# Remodelling a nanobody interface on the toxin RelE

## The target and its site

The target was the addiction module toxin RelE from an unclassified member of the Nitrosopumilales; the sequence used may be one domain of it. RelE toxins belong to toxin–antitoxin systems and typically act by cleaving messenger RNA during translation.

Target sequence: MKDWIPDRRPTFSKQFGNLDSKTQKRVKDAVLELLTSENPARLGEYKQDMRIFAYNIGKKYRILYNVNWNDNTIEFLRVCDHKSVYSKD

The binder was a nanobody, a single antibody domain that meets its target mainly through three loops, CDR1 to CDR3. Both chains are numbered sequentially.

Starting binder sequence: QVQLVESGGGLVRPGGSLRLSCAASGSIFDTRYQGWYRQAPGKQRELVARIYMLGILNYADSVKGRFTISRDNAKNAVYLQMNSLKPEDTAVYYCNALIRSRRRPNYWGQGTQVTVSS

Folding the sequences together gives this model.
Amino acid sequence: MKDWIPDRRPTFSKQFGNLDSKTQKRVKDAVLELLTSENPARLGEYKQDMRIFAYNIGKKYRILYNVNWNDNTIEFLRVCDHKSVYSKD
Amino acid sequence: QVQLVESGGGLVRPGGSLRLSCAASGSIFDTRYQGWYRQAPGKQRELVARIYMLGILNYADSVKGRFTISRDNAKNAVYLQMNSLKPEDTAVYYCNALIRSRRRPNYWGQGTQVTVSS
């Protein structure tokens, strides 16, 4: 039933490429869970100050994403260490 | 400008195998996903397998462990290896590509028949 269309910023792809293979697999699993979810907004924590969602991967990494219900799209913004995520946005 | 052509369908006994191919006749780059759907008579088209960006794979529960989707970038082709086929797998199989574009990103092949019967 749920068949979200992925989109991604170039920054997401670069950050993904910098991850080790074990972490890359965890990120791939998380992306698939989001793309097949009935409500991907509920799988992450809403960050009100940035108006985006964060999917936690363990205690070390997170995926920042937006959900566009009108276009049935999930936009993957960043994936990095929790500390690094705060610094740029 | 992209045309998708499926091949490899046919008649096979239960427990048999088939490999479907989907060749593109135009430039396919920067896809959001490519995949296989199927439609049995009187039923709605359903997702079988999909490959997203970064090599992320999704399978319908009914085919997990039996079917494998793969992509050959050099040949610009997507494959569906179907093992342990069951009569319930009988359908027309369509390949599909969603390309990153602001207009008509969604392309479909014309389909290939797969029939599994004794």
């Amino acid at each position: 039933m749920k068949d979200w269309i992925p989109d991604r910023r170039p920054t997401f792809s670069k950050q993904f490429g910098n991850l080790d293979s074990k972490t890359q697999k965890r990120v791939k699993d998380a992306v698939l869970e989001l793309l097949t979810s009935e409500n991907p907004a509920r799988l992450g924590e809403y960050k009100q100050d940035m108006r985006i969602f964060a999917y936690n991967i363990g205690k070390k990494y997170r995926i920042l994403y937006n959900v566009n219900w009108n276009d049935n799209t999930i936009e993957f913004l960043r994936v990095c260490d929790h500390k690094s995520v705060y610094s740029k946005d | 400008q992209v045309q998708l052509v499926e091949s490899g369908g046919g008649l096979v006994r239960p427990g048999g195998s088939l490999r479907l191919s989907c060749a593109a006749s135009g430039s396919i780059f920067d896809t959001r996903y490519q995949g296989w759907y199927r439609q049995a008579p009187g039923k709605q088209r359903e997702l079988v397998a999909r490959i997203y960006m970064l090599g992320i794979l999704n399978y319908a529960d009914s085919v997990k462990g039996r079917f494998t989707i793969s992509r050959d970038n050099a040949k610009n082709a997507v494959y569906l290896q179907m093992n342990s086929l069951k009569p319930e797998d009988t359908a027309v199989y369509y390949c599909n590509a969603l390309i990153r574009s602001r207009r008509r990103p969604n392309y479909w092949g014309q389909g290939t028949q797969v029939t599994v019967s004794s």

The site combined two helical stretches (F12, S13 and F16; K28, V31, L32, L35 and T36) with strand residues I5, P6, D7, R8, T73 and F76, and loop residues that included D3. It was therefore largely nonpolar, with acidic and basic side chains among the greasy ones.

In the starting model, the binder's CDR2 supplied most of the contacts. Its Y52, M53, L54, I56 and N58 lay against the target's nonpolar residues, while R50 paired with D3. R32 in CDR1 and R100 in CDR3 both formed salt bridges with D7, and L98 in CDR3 touched I5. All structures and binding outcomes described here were computed from models of the complex; none was measured.

## CDR2 against the first strand and the helices

The first design carried Y52F/M53Q, both in CDR2. Y52 had packed on the target's P6 and L35, and M53 on P6, R8 and F76. Scoring Y52F/M53Q suggested much poorer predicted binding to the target, and the starting design was retained. F52 kept its predecessor's contacts, but Q53 touched only R8, through packing and a hydrogen bond. A polar side chain probably suited this nonpolar patch less well than methionine, though the two substitutions were not separated.

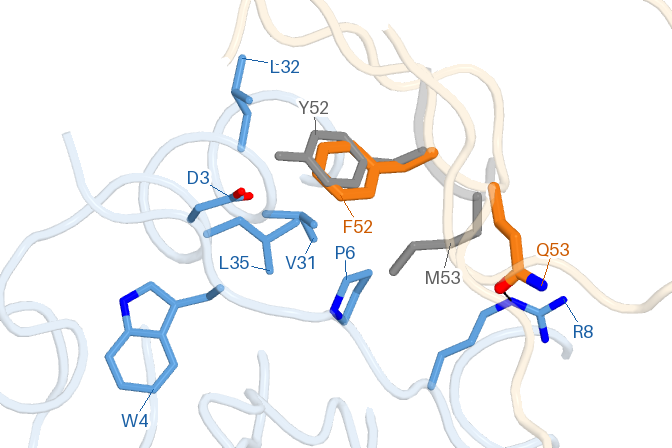
Close-up of Y52F/M53Q near the target's P6, R8 and L35, with the old side chains in gray, the new ones in orange and the target's residues in blue. Dashes in these pictures mark polar contacts in a single prediction; the description keeps to bonds found in a majority of the models.

The next design combined R50Y/Y52R/L54G. R50 had held D3 by a salt bridge, Y52 had packed on P6 and L35, and L54 had packed on F16 while its backbone hydrogen-bonded to K28. Should R50Y/Y52R/L54G be adopted, the target was predicted to be held far more weakly, so none of the three was kept. The model gave no reliable placement for the new residues, and contacts could not explain the result. The loss of a positive charge opposite D3 may have contributed.

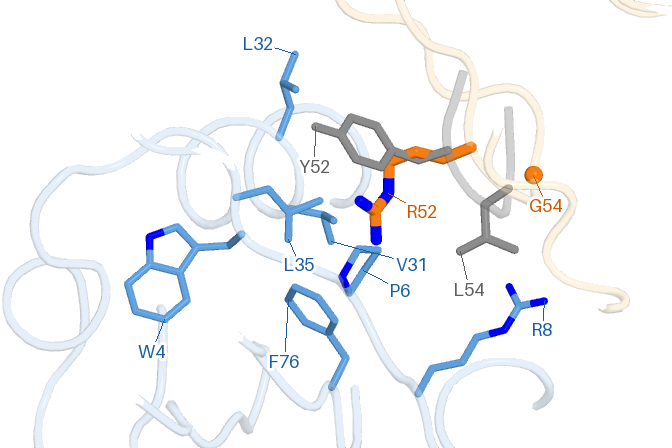
Close-up of Y52R/L54G laid onto the earlier design's pose, beside the target's P6, L35 and F76.

T31I/M53F followed. T31, in CDR1, had made no steady contact with the target; M53 had touched P6, R8 and F76. It would seem that T31I/M53F left predicted affinity for the target higher, and both substitutions were carried forward. F53 kept the methionine's contacts and added F12 and V31, while the binder's Y33 now packed on P6. The larger aromatic side chain probably accounted for the wider contact, although I31 still touched nothing steadily and its share was not isolated.

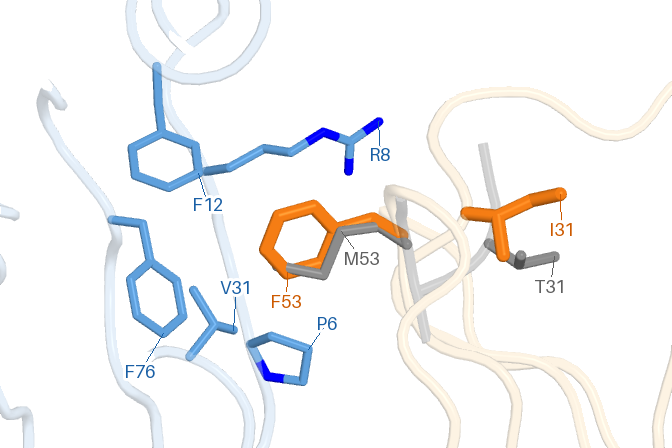
Close-up of M53F/T31I near the target's P6, R8, F12, V31 and F76.

L54F was then tried alone. In the best design so far, L54 packed on F12 and F16, with its backbone hydrogen-bonded to K28. Per the model, binding after L54F moved upward relative to the running best, and F54 was carried forward. It retained all of these contacts and added S13. Here the gain belonged to a single substitution, and the likely reason was the larger aromatic surface offered to two target phenylalanines.

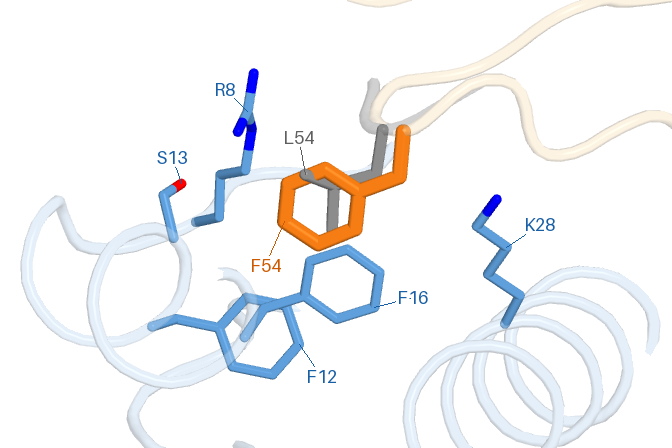
Close-up of L54F beside the target's F12, S13, F16 and K28.

## R100, Y52 and their neighbours

F29G/I99D/R100K changed one residue in CDR1 and two in CDR3. F29 and I99 had made no steady contact, whereas R100 had formed a salt bridge with D7. The F29G/I99D/R100K variant was predicted to bind the target less tightly than the running best, and was not kept. None of the three new residues touched the target steadily. Introducing the acidic D99 near a target aspartate may have been unfavourable, but the contacts did not show which substitution mattered.

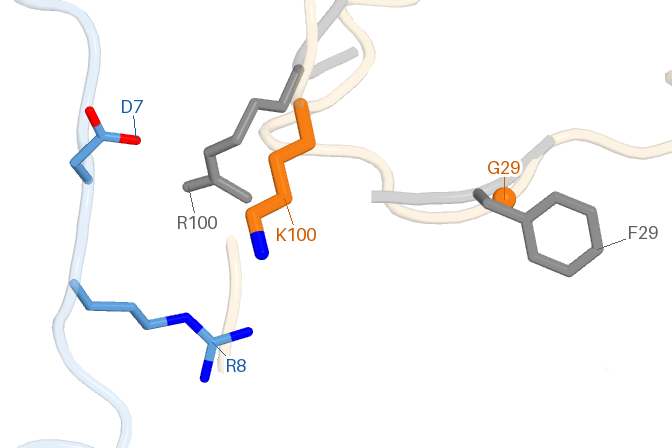
Close-up of R100K/F29G, with the target's D7 and R8.

R50N/Y52W returned to CDR2, where R50 was paired with D3 and Y52 packed on P6 and L35. Scoring R50N/Y52W suggested much poorer predicted binding to the target, and the best design so far stood. W52 reached further, adding L32 and T36, but N50 made no steady contact and Y33 lost P6. The uncharged asparagine could not replace the salt bridge, and the tryptophan's extra packing evidently did not compensate.

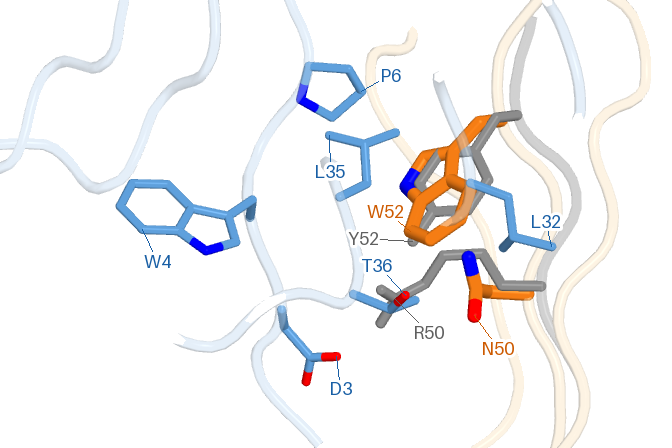
Close-up of Y52W/R50N around the target's D3, P6, L32, L35 and T36.

F29S/F53I/F54L altered CDR1 and the two CDR2 phenylalanines. F29 had no steady contact; F53 packed on P6, R8, F12, V31 and F76; F54 packed on F12, S13 and F16, with its backbone bonded to K28. Should F29S/F53I/F54L be adopted, the target was predicted to be held more weakly, and the design was set aside. I53 lost F12 and V31, L54 lost S13, and Y33 lost P6. Y52 gained a hydrogen bond to D3 and packing on L32. Smaller, non-aromatic side chains probably filled the site less well.

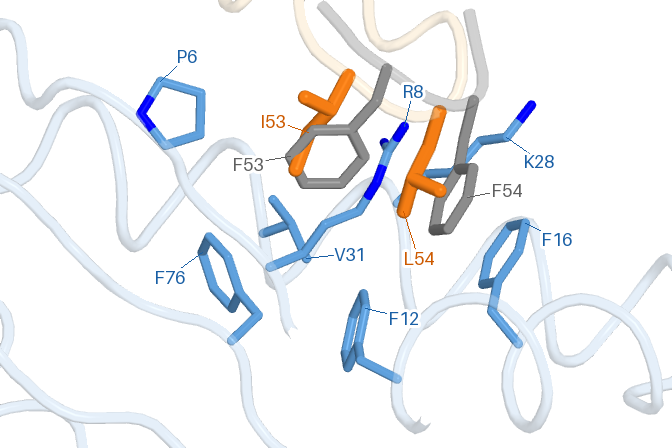
Close-up of F54L/F53I near the target's P6, F12, S13-bearing helix and V31.

Y33S/Y52G/F53L changed three contact residues: Y33 had packed on P6, Y52 on P6 and L35, and F53 on P6, R8, F12, V31 and F76. It would seem that Y33S/Y52G/F53L left predicted affinity for the target far lower, and nothing was carried forward. No dependable placement emerged for the new residues, so the contacts offered no explanation. All three substitutions removed aromatic surface, which may have been costly.

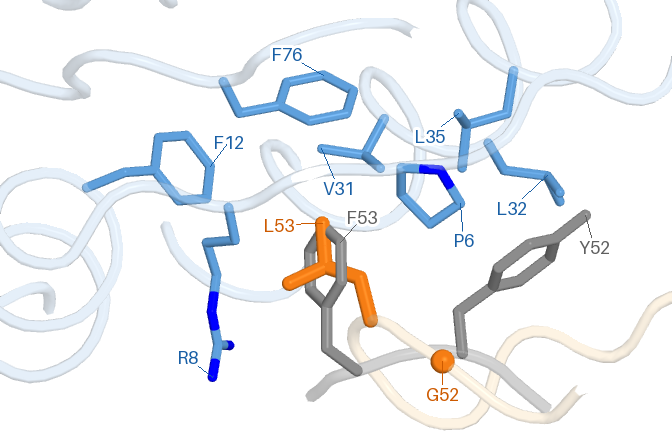
Close-up of F53L/Y52G beside the target's P6, F12, V31, L35 and F76.

## The helix-facing side of CDR2

F54L/I56W came next. F54 had packed on F12, S13 and F16, with its backbone bonded to K28, while I56 had packed on K28, V31 and L32. Per the model, binding after F54L/I56W moved sharply downward relative to the running best, which was retained. L54 kept only F16. W56 reached F12 and F16 but lost L32, and F53 and N58 also lost contacts. The bulk of tryptophan probably disturbed its neighbours, though the loss of F54 was a confounding change.

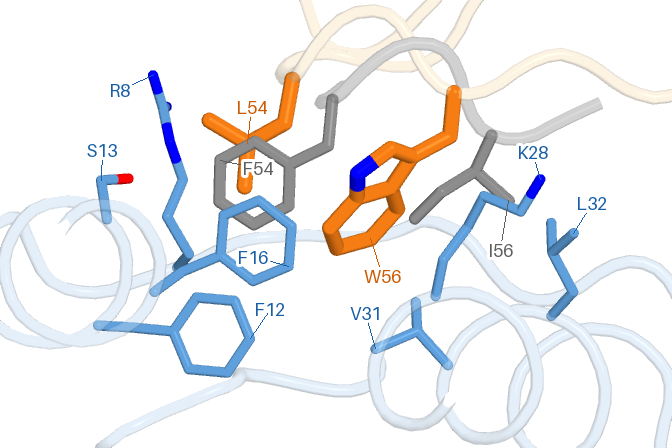
Close-up of I56W/F54L facing the target's F12, F16, K28, V31 and L32.

R32Q/F53G paired a CDR1 substitution with one in CDR2. R32 had packed on I5 and formed a salt bridge with D7; F53 had touched P6, R8, F12, V31 and F76. The R32Q/F53G variant was predicted to bind the target much less tightly than the running best, and was rejected. Q32 formed hydrogen bonds with R8, through both its backbone and its side chain, and I31 and Y52 formed backbone bonds to R8. G53 touched nothing steadily. These polar contacts apparently did not offset the lost charge pair and aromatic side chain.

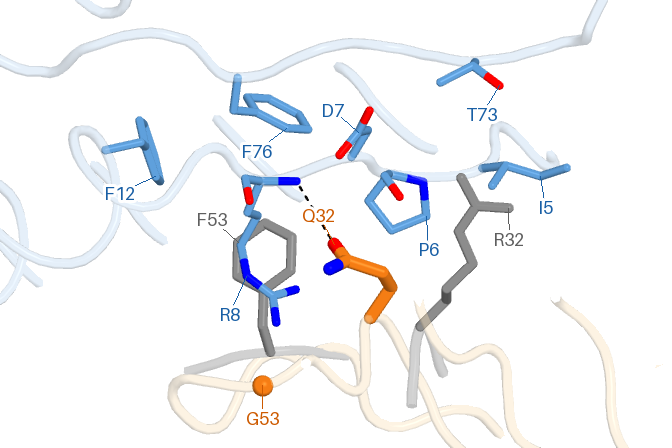
Close-up of R32Q/F53G near the target's I5, D7, R8, F12 and F76.

F53L/I56H altered two packing residues: F53, against P6, R8, F12, V31 and F76, and I56, against K28, V31 and L32. Scoring F53L/I56H suggested much poorer predicted binding to the target, so F53 and I56 stayed. The model placed neither new residue reliably, leaving the cause unresolved; polar histidine may have suited V31 and L32 poorly.

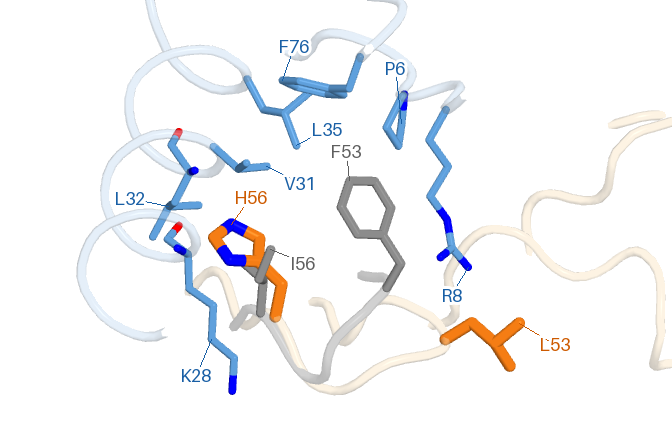
Close-up of F53L/I56H laid onto the earlier design's pose, near the target's P6, K28, V31, L32 and F76.

F54M/R100Y joined a CDR2 change to one in CDR3. F54 had packed on F12, S13 and F16, with its backbone bonded to K28; R100 had formed a salt bridge with D7. Should F54M/R100Y be adopted, the target was predicted to be held more weakly, and neither was kept. M54 lost only S13, while Y100 gained contacts with P6, D7 and R8. The new contacts therefore did not explain the decline, although losing an aromatic side chain at 54 may have contributed.

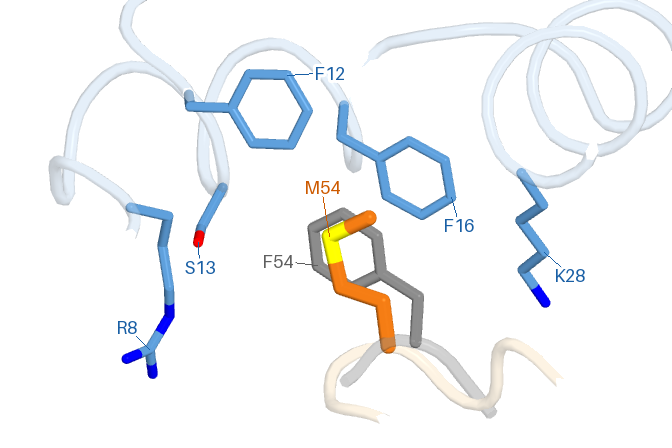
Close-up of F54M beside the target's F12, S13, F16 and K28.

Y52F was tested alone, replacing a tyrosine that packed on P6 and L35. It would seem that Y52F left predicted affinity for the target lower, and Y52 was retained. F52 kept both contacts, and R32 gained packing on P6 as Y33 lost it. The substitution removed only a hydroxyl group, so that polar group was probably useful, although no contact recorded for it showed how.

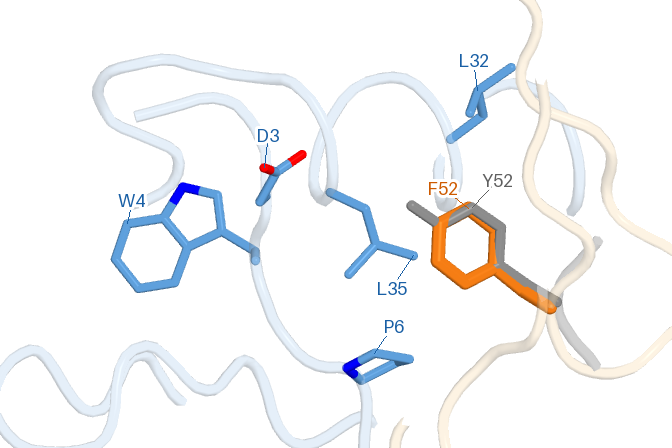
Close-up of Y52F near the target's D3, P6 and L35.

## The outer end of CDR2 and the CDR3 loop

N58L/R100K/P105I changed the far end of CDR2 and two CDR3 positions. N58 had packed on L32, R100 had formed a salt bridge with D7, and P105 had made no steady contact. Per the model, binding after N58L/R100K/P105I moved upward relative to the running best, and all three were carried forward. L58 kept L32 and added T36. K100 and I105 made no steady contact, but R32 gained a side-chain hydrogen bond to the backbone of P6 and packing on D7, and F54 gained R8. Leucine's nonpolar side chain probably suited L32 better than asparagine's, though the gain could not be assigned to it alone.

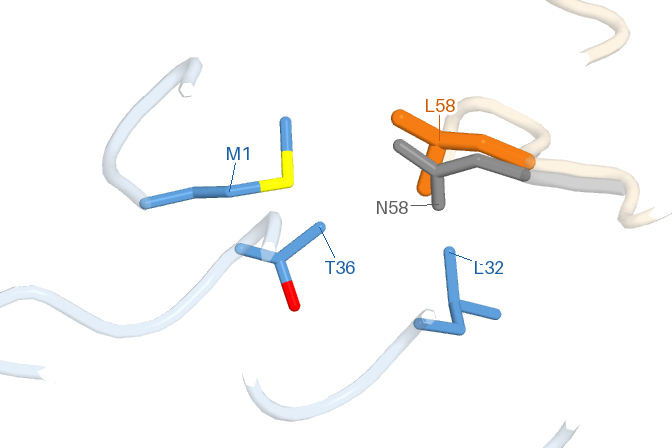
Close-up of N58L beside the target's L32 and T36.

I56V/R104I followed. I56 had packed on K28, V31 and L32; R104, in CDR3, had packed on I5 and hydrogen-bonded to T73. The I56V/R104I variant was predicted to bind the target about as tightly as the running best, which was left unchanged. V56 kept all three contacts, and I104 kept I5 but lost the bond to T73. Preserved nonpolar packing probably explained the small effect.

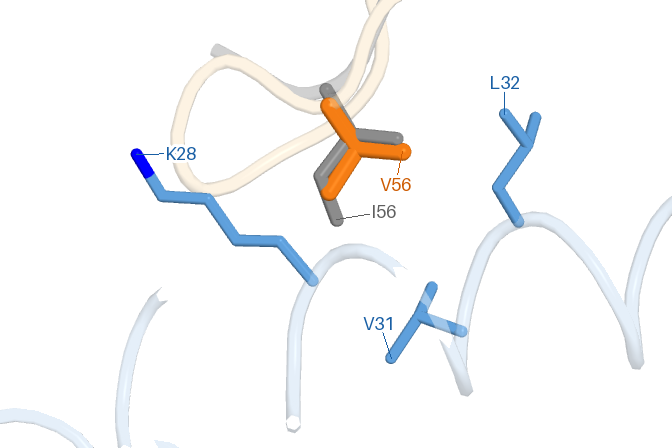
Close-up of I56V against the target's K28, V31 and L32.

Y52L/R104Y replaced a tyrosine that packed on P6 and L35 and an arginine that packed on I5 and bonded to T73. Scoring Y52L/R104Y suggested much poorer predicted binding to the target, and both original residues stayed. L52 made only marginal contact with P6 and L35. Y104 packed on I5 and D7 and hydrogen-bonded to D7, and K100 formed a salt bridge with D7. R32, however, lost its contacts with I5 and the P6 backbone and its packing on D7, and sat close to the like-charged R8. Leucine's smaller, non-aromatic side chain was probably a poor substitute at 52.

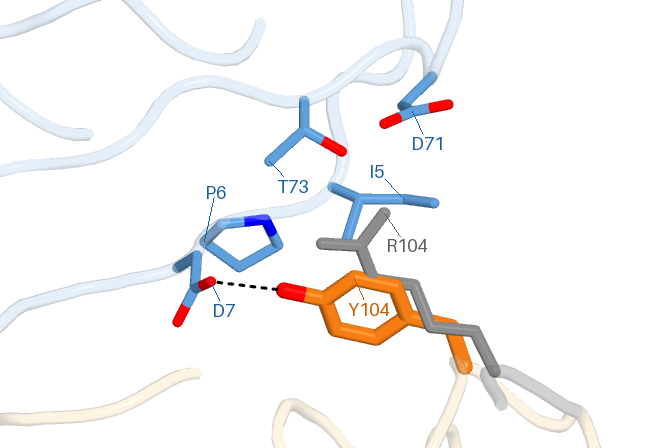
Close-up of R104Y near the target's I5, D7 and T73.

R50I tested the CDR2 arginine alone, which had held D3 by a salt bridge. Should R50I be adopted, the target was predicted to be held more weakly, so R50 was kept. I50 made no steady contact. An uncharged side chain could not pair with the aspartate, which was the likely reason.

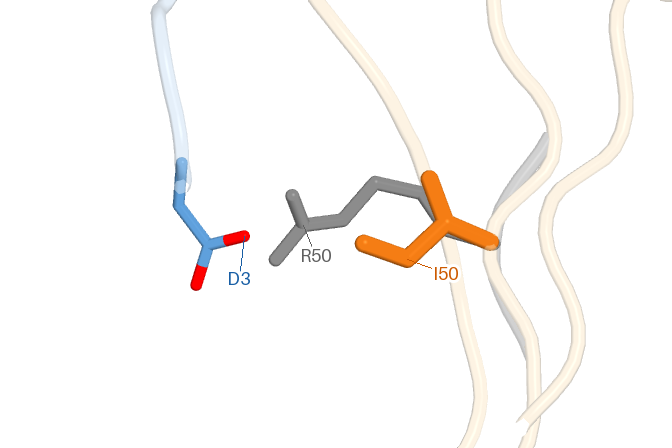
Close-up of R50I facing the target's D3.

R50K/Y52R kept a positive charge at 50, where arginine had paired with D3, and placed another at 52, where tyrosine had packed on P6 and L35. It would seem that R50K/Y52R left predicted affinity for the target far lower, and neither was adopted. The new side chains had no trustworthy placement, so the contacts gave no explanation; a charged residue probably fitted poorly against P6 and L35.

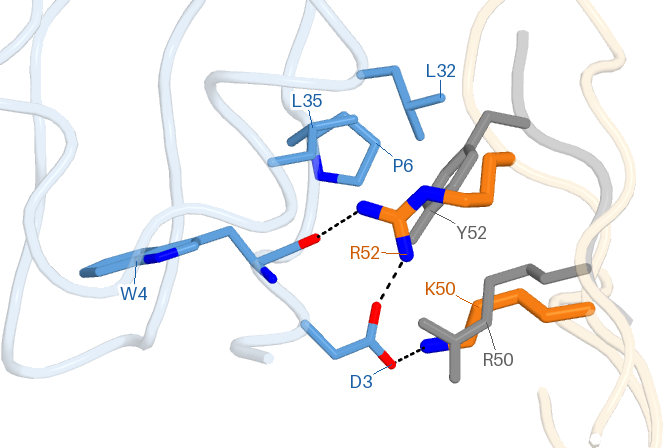
Close-up of Y52R/R50K near the target's D3, P6 and L35.

L98M altered a CDR3 leucine that packed on I5. Per the model, binding after L98M moved neither up nor down relative to the running best, and L98 was retained. M98 kept I5, K100 gained a salt bridge with D7, and R32 lost its packing on D7. One nonpolar side chain had replaced another, which probably explained the similarity.

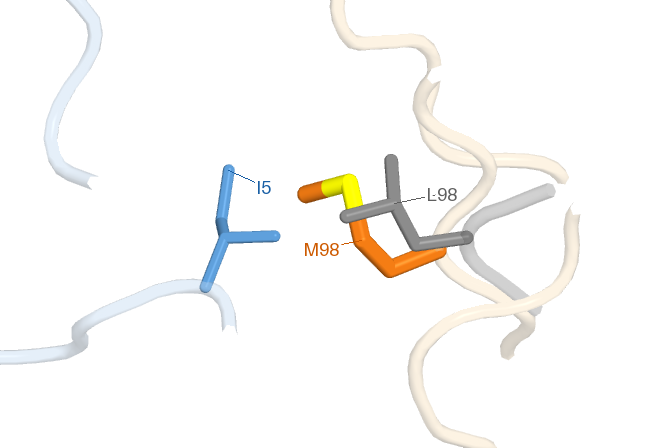
Close-up of L98M against the target's I5.

The best design overall therefore carried T31I, M53F, L54F, N58L, R100K and P105I, and its predicted binding was far better than that of the starting design.

Final binder sequence: QVQLVESGGGLVRPGGSLRLSCAASGSIFDIRYQGWYRQAPGKQRELVARIYFFGILLYADSVKGRFTISRDNAKNAVYLQMNSLKPEDTAVYYCNALIKSRRRINYWGQGTQVTVSS

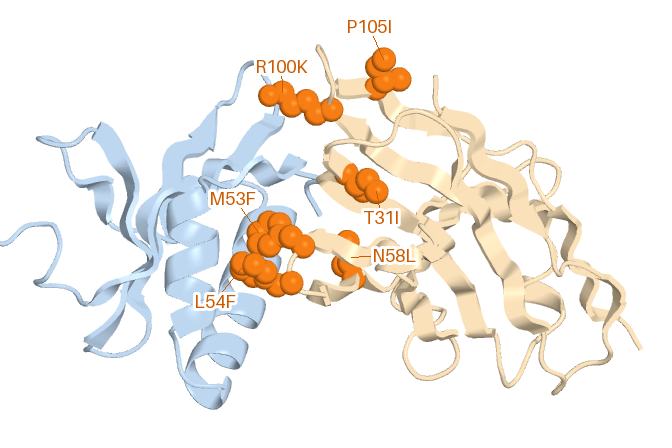
The whole final complex, with the target in pale blue, the binder in pale orange and the side chains that differ from the start shown as orange spheres.

## What this target favours in a binder

The predictions favoured a CDR2 that was largely nonpolar and aromatic, flanked by well-placed positive charge. The clearest lessons came from single substitutions. Position 54 favoured phenylalanine over leucine against F12, S13 and F16. Position 52 favoured tyrosine even over phenylalanine, and every other residue tried there accompanied a decline. Position 50 favoured arginine opposite D3; isoleucine was worse by itself, and lysine was tried only alongside a damaging change at 52.

Other lessons were less certain because edits came together. Phenylalanine at 53 accompanied a gain, while glutamine, isoleucine, leucine and glycine accompanied losses. Position 56 tolerated valine in place of isoleucine, but tryptophan and histidine appeared only in much weaker designs. Leucine at 58 was a reasonable choice against L32 and T36. In CDR1, R32 was the steadiest partner for D7, though its importance was never isolated.

CDR3 appeared more permissive. Leucine and methionine were equivalent at 98, nonpolar contact with I5 seemed sufficient at 104, and the salt bridge from R100 to D7 was dispensable in at least one improved design. The predictions advised against polar or very small residues at 53, charge at 52, and loss of the positive charge at 50. They also showed that added contacts alone did not guarantee stronger predicted binding.